Side-chain changes in a minibinder against protein archease

The target is protein archease from Boreoeutheria.

Target sequence: MDFIQQLLTAGERDLDHTADVQLHAWGDTLEEAFEQCAMAMFGYMTDTGTVEPLQATEVETQGDDLQSLLFHFLNEWLYKFSADEFFIAREVKVLNIDQRNFKLRSIGWGEEFSLSKHPQGTEVKAITYSAMQVYNEEKPEVFVILDI

Starting binder sequence: MEYSDEDFDVVADIRPRRGMGGEPQYIVLVYARRKSDPSAPKEFIGQFVMDVPRNARELERIVREQIERYLAGLR

This is the structural model for those sequences.
Amino acid sequence: MDFIQQLLTAGERDLDHTADVQLHAWGDTLEEAFEQCAMAMFGYMTDTGTVEPLQATEVETQGDDLQSLLFHFLNEWLYKFSADEFFIAREVKVLNIDQRNFKLRSIGWGEEFSLSKHPQGTEVKAITYSAMQVYNEEKPEVFVILDI
Amino acid sequence: MEYSDEDFDVVADIRPRRGMGGEPQYIVLVYARRKSDPSAPKEFIGQFVMDVPRNARELERIVREQIERYLAGLR
Repeated sequence: MDFIQQLLTAGERDLDHTADVQLHAWGDTLEEAFEQCAMAMFGYMTDTGTVEPLQATEVETQGDDLQSLLFHFLNEWLYKFSADEFFIAREVKVLNIDQRNFKLRSIGWGEEFSLSKHPQGTEVKAITYSAMQVYNEEKPEVFVILDI
Repeated sequence: MEYSDEDFDVVADIRPRRGMGGEPQYIVLVYARRKSDPSAPKEFIGQFVMDVPRNARELERIVREQIERYLAGLR
């Protein structure tokens, strides 16, 4: 039932020529929309089907509203790749979103990215608030632009 | 690197790294504090990676522009 859909948009963000991609994710719950968005992000960087679930890690995330919650959620998973140990997830599960306090916990199963094992896609350089949308009515869905 | 505007005090911690393909890059960790709460510690508000800039002016411009985008999301 759940699936990942990407909408690729190339554009300049500053005078030095940056590119971006827009991710569109949805699910039967907001939790599913968030976790599918994280998987779309990792799927842009490699073929997540080649990733073995050798390590599990948990992330606790806090925001001030649903948009900043989504931003920090993606940013903390990207941090595991960019600033920590090159972690690439095979699967991310959002365990619960506390929509009153804008807090969530998530768990990811994966391993360290390695060029000898995982095909190289495009590195995500940053999460942005640009055109970010979080819909939590009839169909939970999210849109986010990432810098590549 | 330090930056501030009317509402925020910001610091960017710029570190070398290697990208997915082994290419040299920088990662920038950004921390901010609202001026309305000056005794608070600066909190992490985001990170981004960038290619090695050509000179100090380019470095400052790229980092400042990204900081401004993060701060816009906090307003």

Nothing here is measured; all structures and all effects on binding are computed predictions.

(1) The first candidate changes Q to L at position 47, in the binder's fourth strand. The starting design has no reliable placement on the target, so the contacts of Q47 are unknown. The change is best read as a large upgrade to predicted binding, and this candidate becomes the working design. L47 lies against L78, Y79 and S82 on a target helix, and its backbone hydrogen-bonds to target N75. Leucine probably suits this largely nonpolar patch better than a polar amide does, giving the binder an anchor.

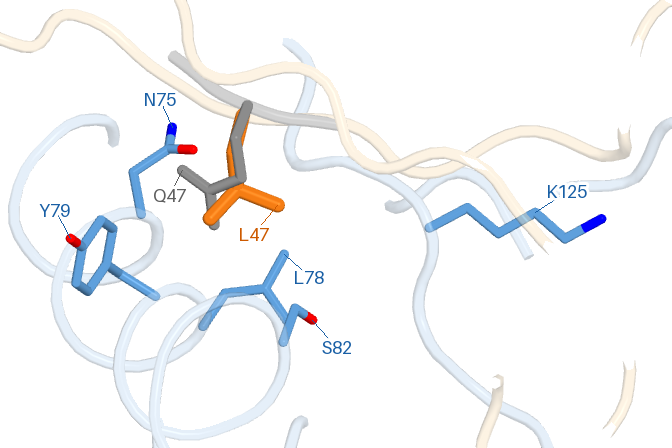
Q to L at position 47 beside target N75, L78, Y79 and S82, with the old side chain gray, the new one orange and target residues blue. In every panel, a dashed line is a polar contact in that particular model; only those that persist from model to model count as bonds in the text.

(2) This candidate changes F to N at position 44, in the same strand, where the phenyl ring rests on target N75, E76 and Y79. The variant is expected to bind far more tightly than the working design, and replaces it. N44 hydrogen-bonds to target N75, and binder L47 now also packs against that residue. A small amide seems to match this polar part of the helix better than a bulky ring.

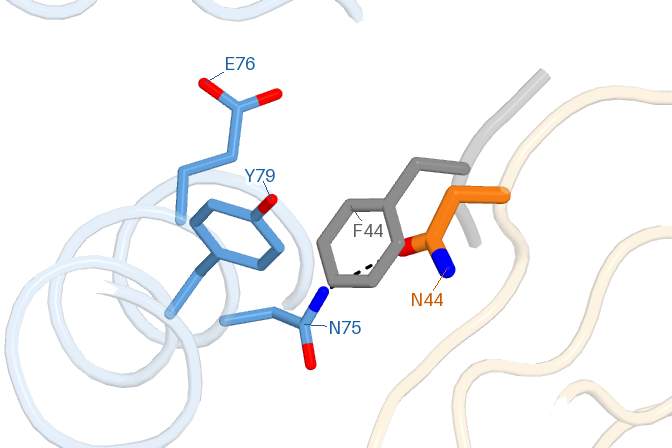
F to N at position 44, with target N75, E76 and Y79.

(3) Two changes come together: E to H at position 23, in the third strand, and D to N at position 51, in a loop. E23 sits near the like-charged target E123, and D51 grazes target K125. With both introduced, predicted affinity falls, and neither is kept. The binder adopts a different pose, in which H23 contacts target Q36, M39 and T48, while N51 hydrogen-bonds to the backbone of target H24 and W26 and lies against A25, W26 and Q36. Removing two negative charges may favor this other placement, but the effects of the changes cannot be separated.

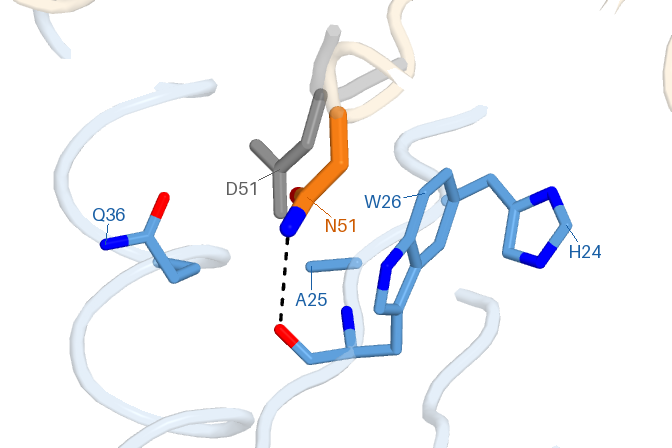
D to N at position 51, with the old binder laid onto the new pose beside target H24, A25, W26 and Q36.

(4) The change is R to K at position 17, in the second strand. R17 forms a salt bridge with target E123, touches target S82 and F86, and hydrogen-bonds to the S82 backbone. Carrying lysine, the binder is improved in predicted binding and becomes the working design. K17 retains the salt bridge and the packing on S82 but loses the other contacts, and the backbone of binder M20 no longer bonds to target E123. The contacts therefore do not explain the gain.

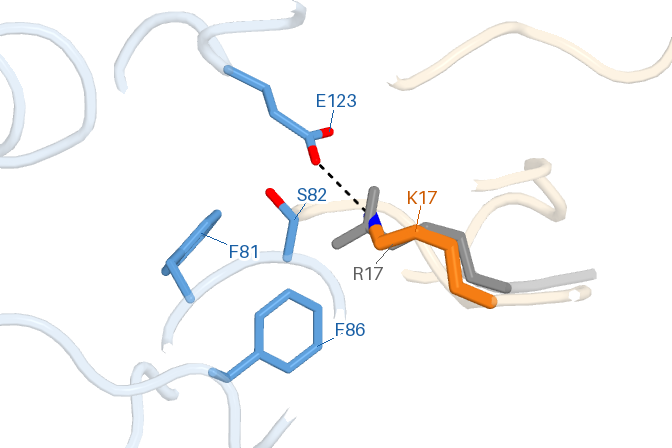
R to K at position 17, with target S82, F86 and E123.

(5) This candidate changes M to H at loop position 20 and F to I at position 48, in the fourth strand. M20 nestles among target M45, F81, F113, Q120 and E123, whereas F48 only brushes target K125 and A126. The pair amounts to a large downgrade to predicted binding and is dropped. The binder no longer has a reliable pose. A polar imidazole plausibly fits poorly in the mostly hydrophobic pocket that holds methionine, although a contribution from I48 cannot be excluded.

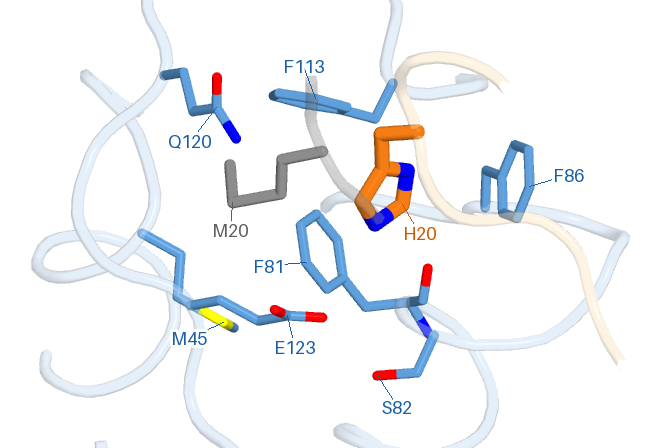
M to H at position 20, with target M45, F81, F113, Q120 and E123.

(6) The change is E to R at position 65, in the binder's helix, where glutamate lies near the similarly charged target D14. The variant is predicted to bind about as well as the working design, which stays in place. R65 finds no lasting partner on the target, and the repulsion it relieves is presumably minor.

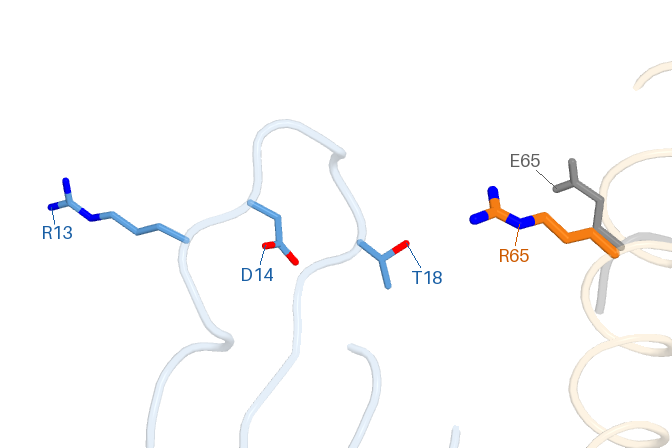
E to R at position 65, with target R13, D14 and T18.

(7) Here G to Y at loop position 21 accompanies L to Y at position 29, in the third strand. G21 skims target L115 and Q120, and L29 rests on target Y79. With the tyrosines introduced, computed affinity falls sharply, and both are discarded. Y21 lies against target L115 and Q120 and hydrogen-bonds to the G121 backbone, while Y29 still meets target Y79. Binder K17 gains a bond to the target S82 backbone, but binder M20 loses target Q120 and binder N44 loses its bond to target N75. The added bulk, or the loss of a flexible glycine, may shift the binder off its anchors.

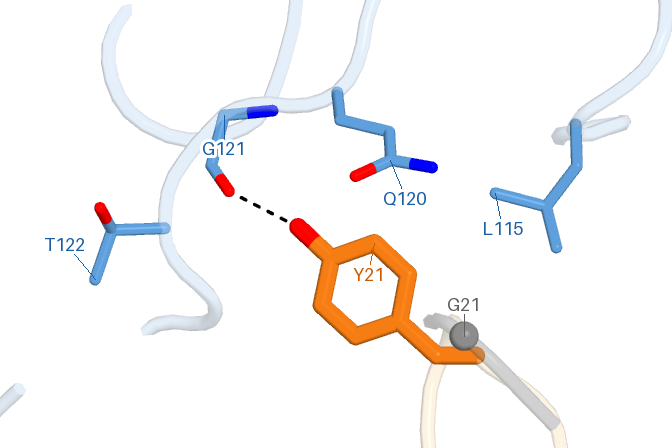
G to Y at position 21, with target L115, Q120 and G121.

(8) This candidate combines L to I at position 47 with E to R at position 65. L47 contacts target N75, L78 and Y79, and E65 is near target D14. Carrying both, the binder is essentially unchanged in predicted binding, and the working design stands. I47 packs against target L78 and Y79 but not N75, and R65 forms a salt bridge with target D16. Binder R15 and I27 gain contacts with target Y79, and binder K17 with the target S82 backbone, to no net benefit. Isoleucine appears to be an adequate substitute on the nonpolar patch.

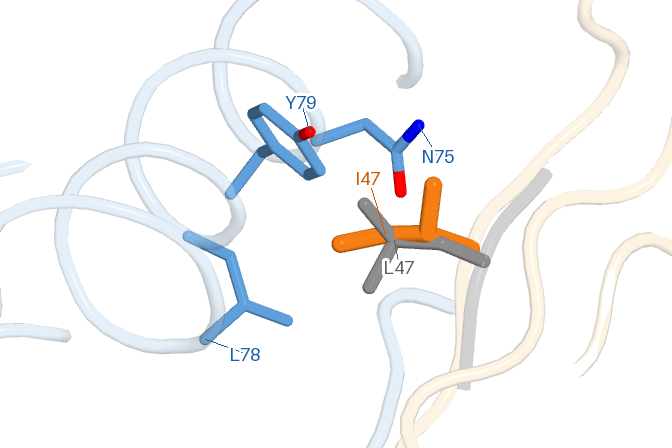
L to I at position 47, with target N75, L78 and Y79.

(9) The change is F to Q at position 48, whose ring makes only glancing contact with target K125 and A126. It counts as neutral for predicted binding and is not kept. Q48 is similarly peripheral, brushing those residues and target D147, and the backbone of binder M20 regains its bond to target E123. The aromatic ring apparently contributes little to the interface.

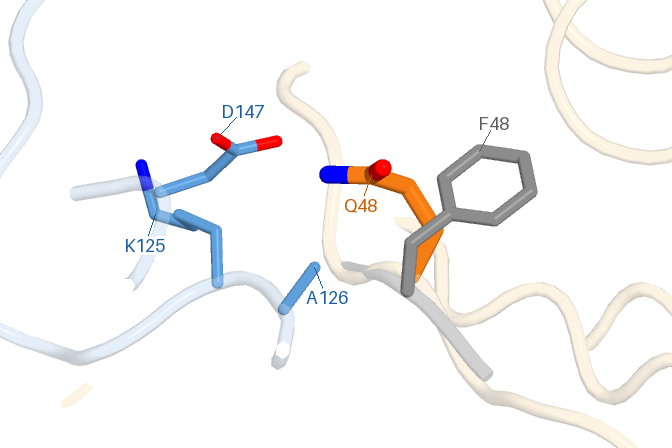
F to Q at position 48, with target K125, A126 and D147.

(10) This candidate changes K to L at position 17 and G to V at position 21. K17 touches target S82 and pairs with target E123, while G21 grazes target L115 and Q120. The variant is expected to bind far less tightly than the working design and is set aside. L17 hardly reaches target S82, and V21 rests on target L115. Binder I27 trades target S82 for Y79, and binder D51 gains a salt bridge with target K125, while binder N44 loses its bond to target N75 and binder L47 leaves target L78. The lost charge pair, a stiffened loop, or both could be responsible.

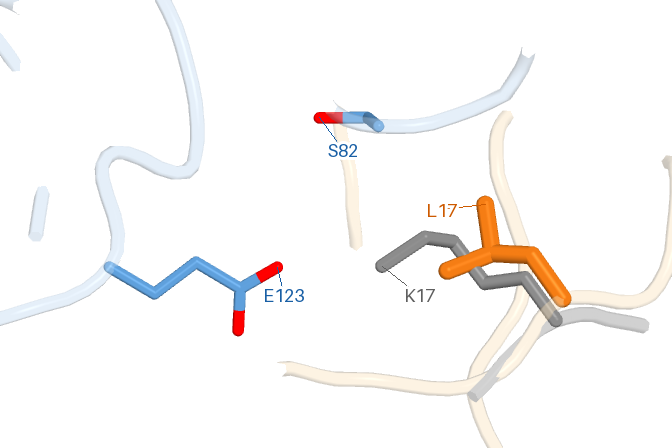
K to L at position 17, with target S82 and E123.

(11) Here I to V at position 27, in the third strand, accompanies E to R at position 65. I27 lies against target S82 and A83, and E65 is near target D14. With both introduced, predicted affinity rises, and the pair enters the working design. V27 keeps the same partners, and R65 has no persistent target contact. Because the change at position 65 alone is neutral in candidate 6, valine is the likelier source of the gain, perhaps because it fits more easily against these small target residues.

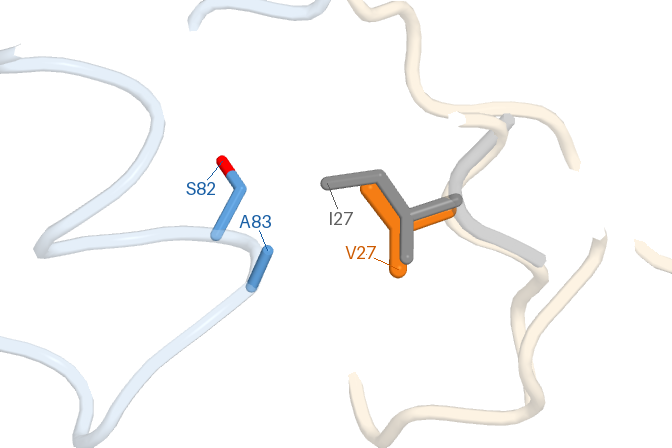
I to V at position 27, with target S82 and A83.

(12) The changes are K to V at position 17 and Q to R at position 25, in the third strand. K17 touches target S82 and forms a salt bridge with target E123, to which Q25 hydrogen-bonds. Carrying both, the binder is impaired in predicted binding, and the working design is retained. V17 only skims target S82 and A83. R25 takes over the salt bridge but presses against the like-charged target K125. Binder R15 and M20 gain hydrogen bonds, whereas binder N44 and L47 lose theirs to target N75, and binder V27 leaves target S82. The positive charge seems better placed at position 17, though neither change is tested alone.

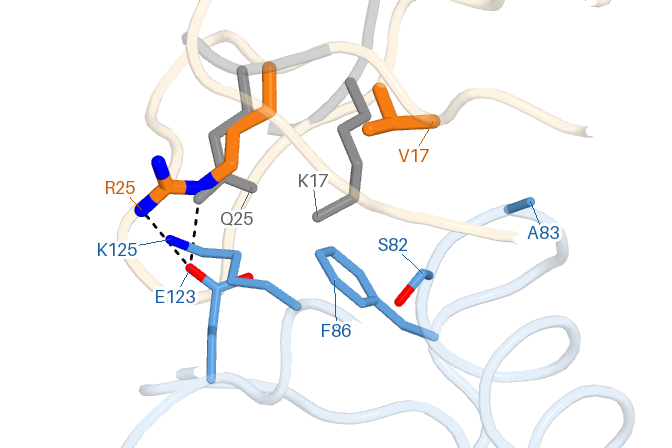
Q to R at position 25 and K to V at position 17, with target S82, A83, E123 and K125.

(13) The change is D to L at loop position 51, which has no stable target contact in the current working design. It registers as a downgrade to predicted binding and is dropped. L51 just reaches target L15, and the backbone of binder M20 bonds to target E123. These contacts do not account for the loss; the loop may simply prefer aspartate to a hydrophobic residue with little to pack against.

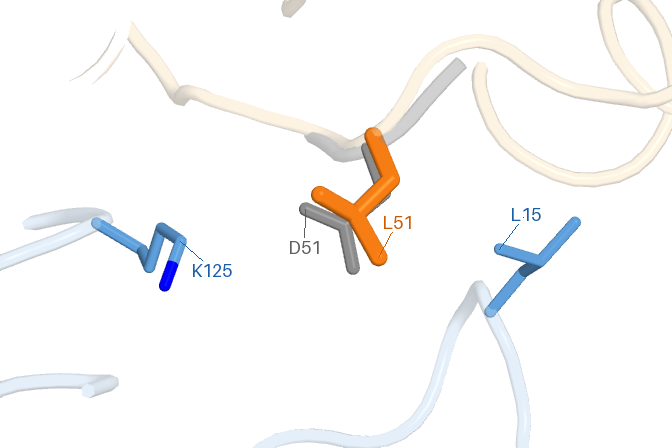
D to L at position 51, with target L15 and K125.

(14) This candidate changes R to H at position 61, in the binder's helix, where arginine forms a salt bridge with target D16. The variant is predicted to bind about as well as the working design and is not adopted. H61 makes no lasting target contact, which suggests that the bridge is worth little, as is common for charge pairs exposed to water.

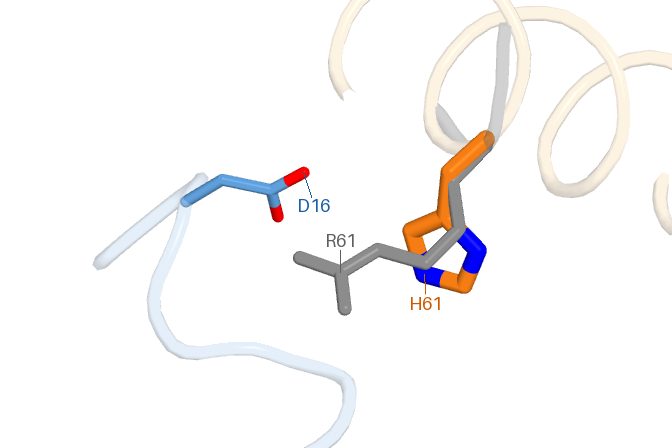
R to H at position 61, with target D16.

(15) Here G to S at position 19, in the second strand, accompanies M to R at position 20. G19 lightly touches target F86 and E123, and M20 occupies the pocket lined by target M45, F81 and F113. With these changes introduced, modelled affinity falls steeply, and neither is kept. No dependable pose remains. Burying a charge in that pocket would be costly, which agrees with candidate 5, but replacing the glycine may also distort the adjoining loop.

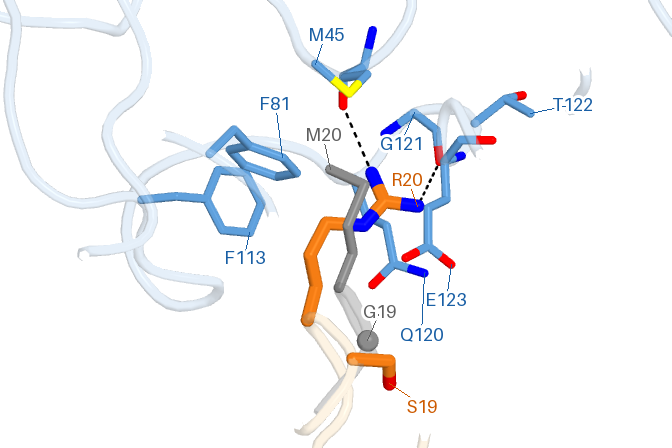
M to R at position 20 and G to S at position 19, with target M45, F81, F113, Q120 and E123.

(16) This candidate changes L to F at position 47 and V to T at position 49, both in the fourth strand. L47 packs against target N75, L78 and Y79, while V49 rests on target K125 and shares a backbone hydrogen bond with it. Carrying both, the binder is greatly impaired in predicted binding, and the working design stands. F47 keeps leucine's packing partners and adds target S82, but lacks its backbone bond to target N75. T49 keeps the backbone bond and loses the packing. Binder K17 and M20 gain hydrogen bonds, yet binder V27 leaves target S82 and binder N44 loses its bond to target N75. An oversized ring, a polar replacement for valine, or both may explain the result.

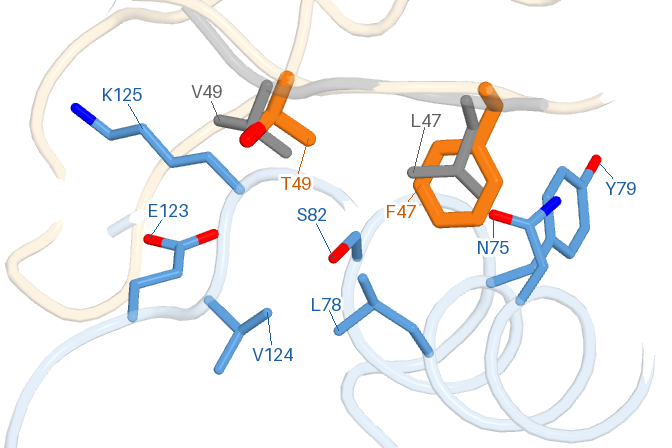
L to F at position 47 and V to T at position 49, with target N75, L78, Y79, S82 and K125.

The best design overall is candidate 11, which has a confidently modelled interface and is predicted to bind far better than the start. It carries R to K at position 17, I to V at position 27, F to N at position 44, Q to L at position 47 and E to R at position 65.

Final binder sequence: MEYSDEDFDVVADIRPKRGMGGEPQYVVLVYARRKSDPSAPKENIGLFVMDVPRNARELERIVRRQIERYLAGLR

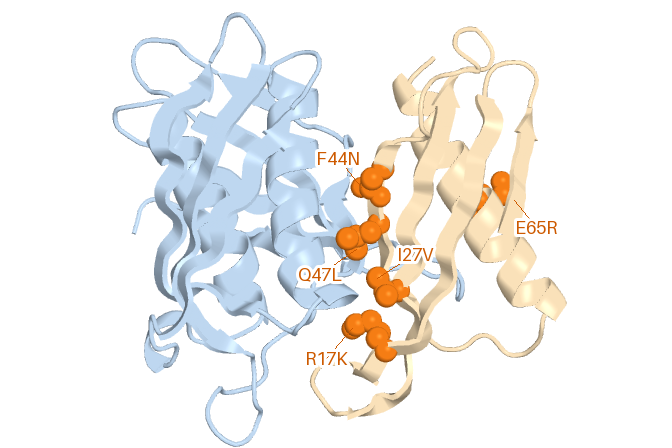
The final complex, with the target pale blue, the binder pale orange and side chains that differ from the start as orange spheres.

The predictions favor a binder that covers the target helix from N75 to A83 with modestly sized side chains. On the binder, this means leucine or isoleucine at position 47 against target L78 and Y79, valine at 27 against target S82 and A83, and asparagine at 44 to hydrogen-bond with target N75. Binder L29 adds packing on target Y79. Beside the helix, the favored design places a flexible, nonpolar methionine at position 20 among target M45, F81 and F113. It meets target E123 with lysine at 17 and neutral glutamine at 25, and pairs valine at 49 with the backbone and side chain of target K125. Binder positions 48, 61 and 65 each tolerate the single change tried there.

The predictions disfavor glutamine at binder position 47, phenylalanine at 44 and leucine at 51. On the less certain evidence of paired changes, they also argue against polar or charged residues at 20, replacement of the flanking glycines, loss of the positive charge at 17, aromatic rings at 29 or 47, and threonine at 49. Additional contacts appear to be of little value when they come at the expense of the hydrogen bonds to target N75.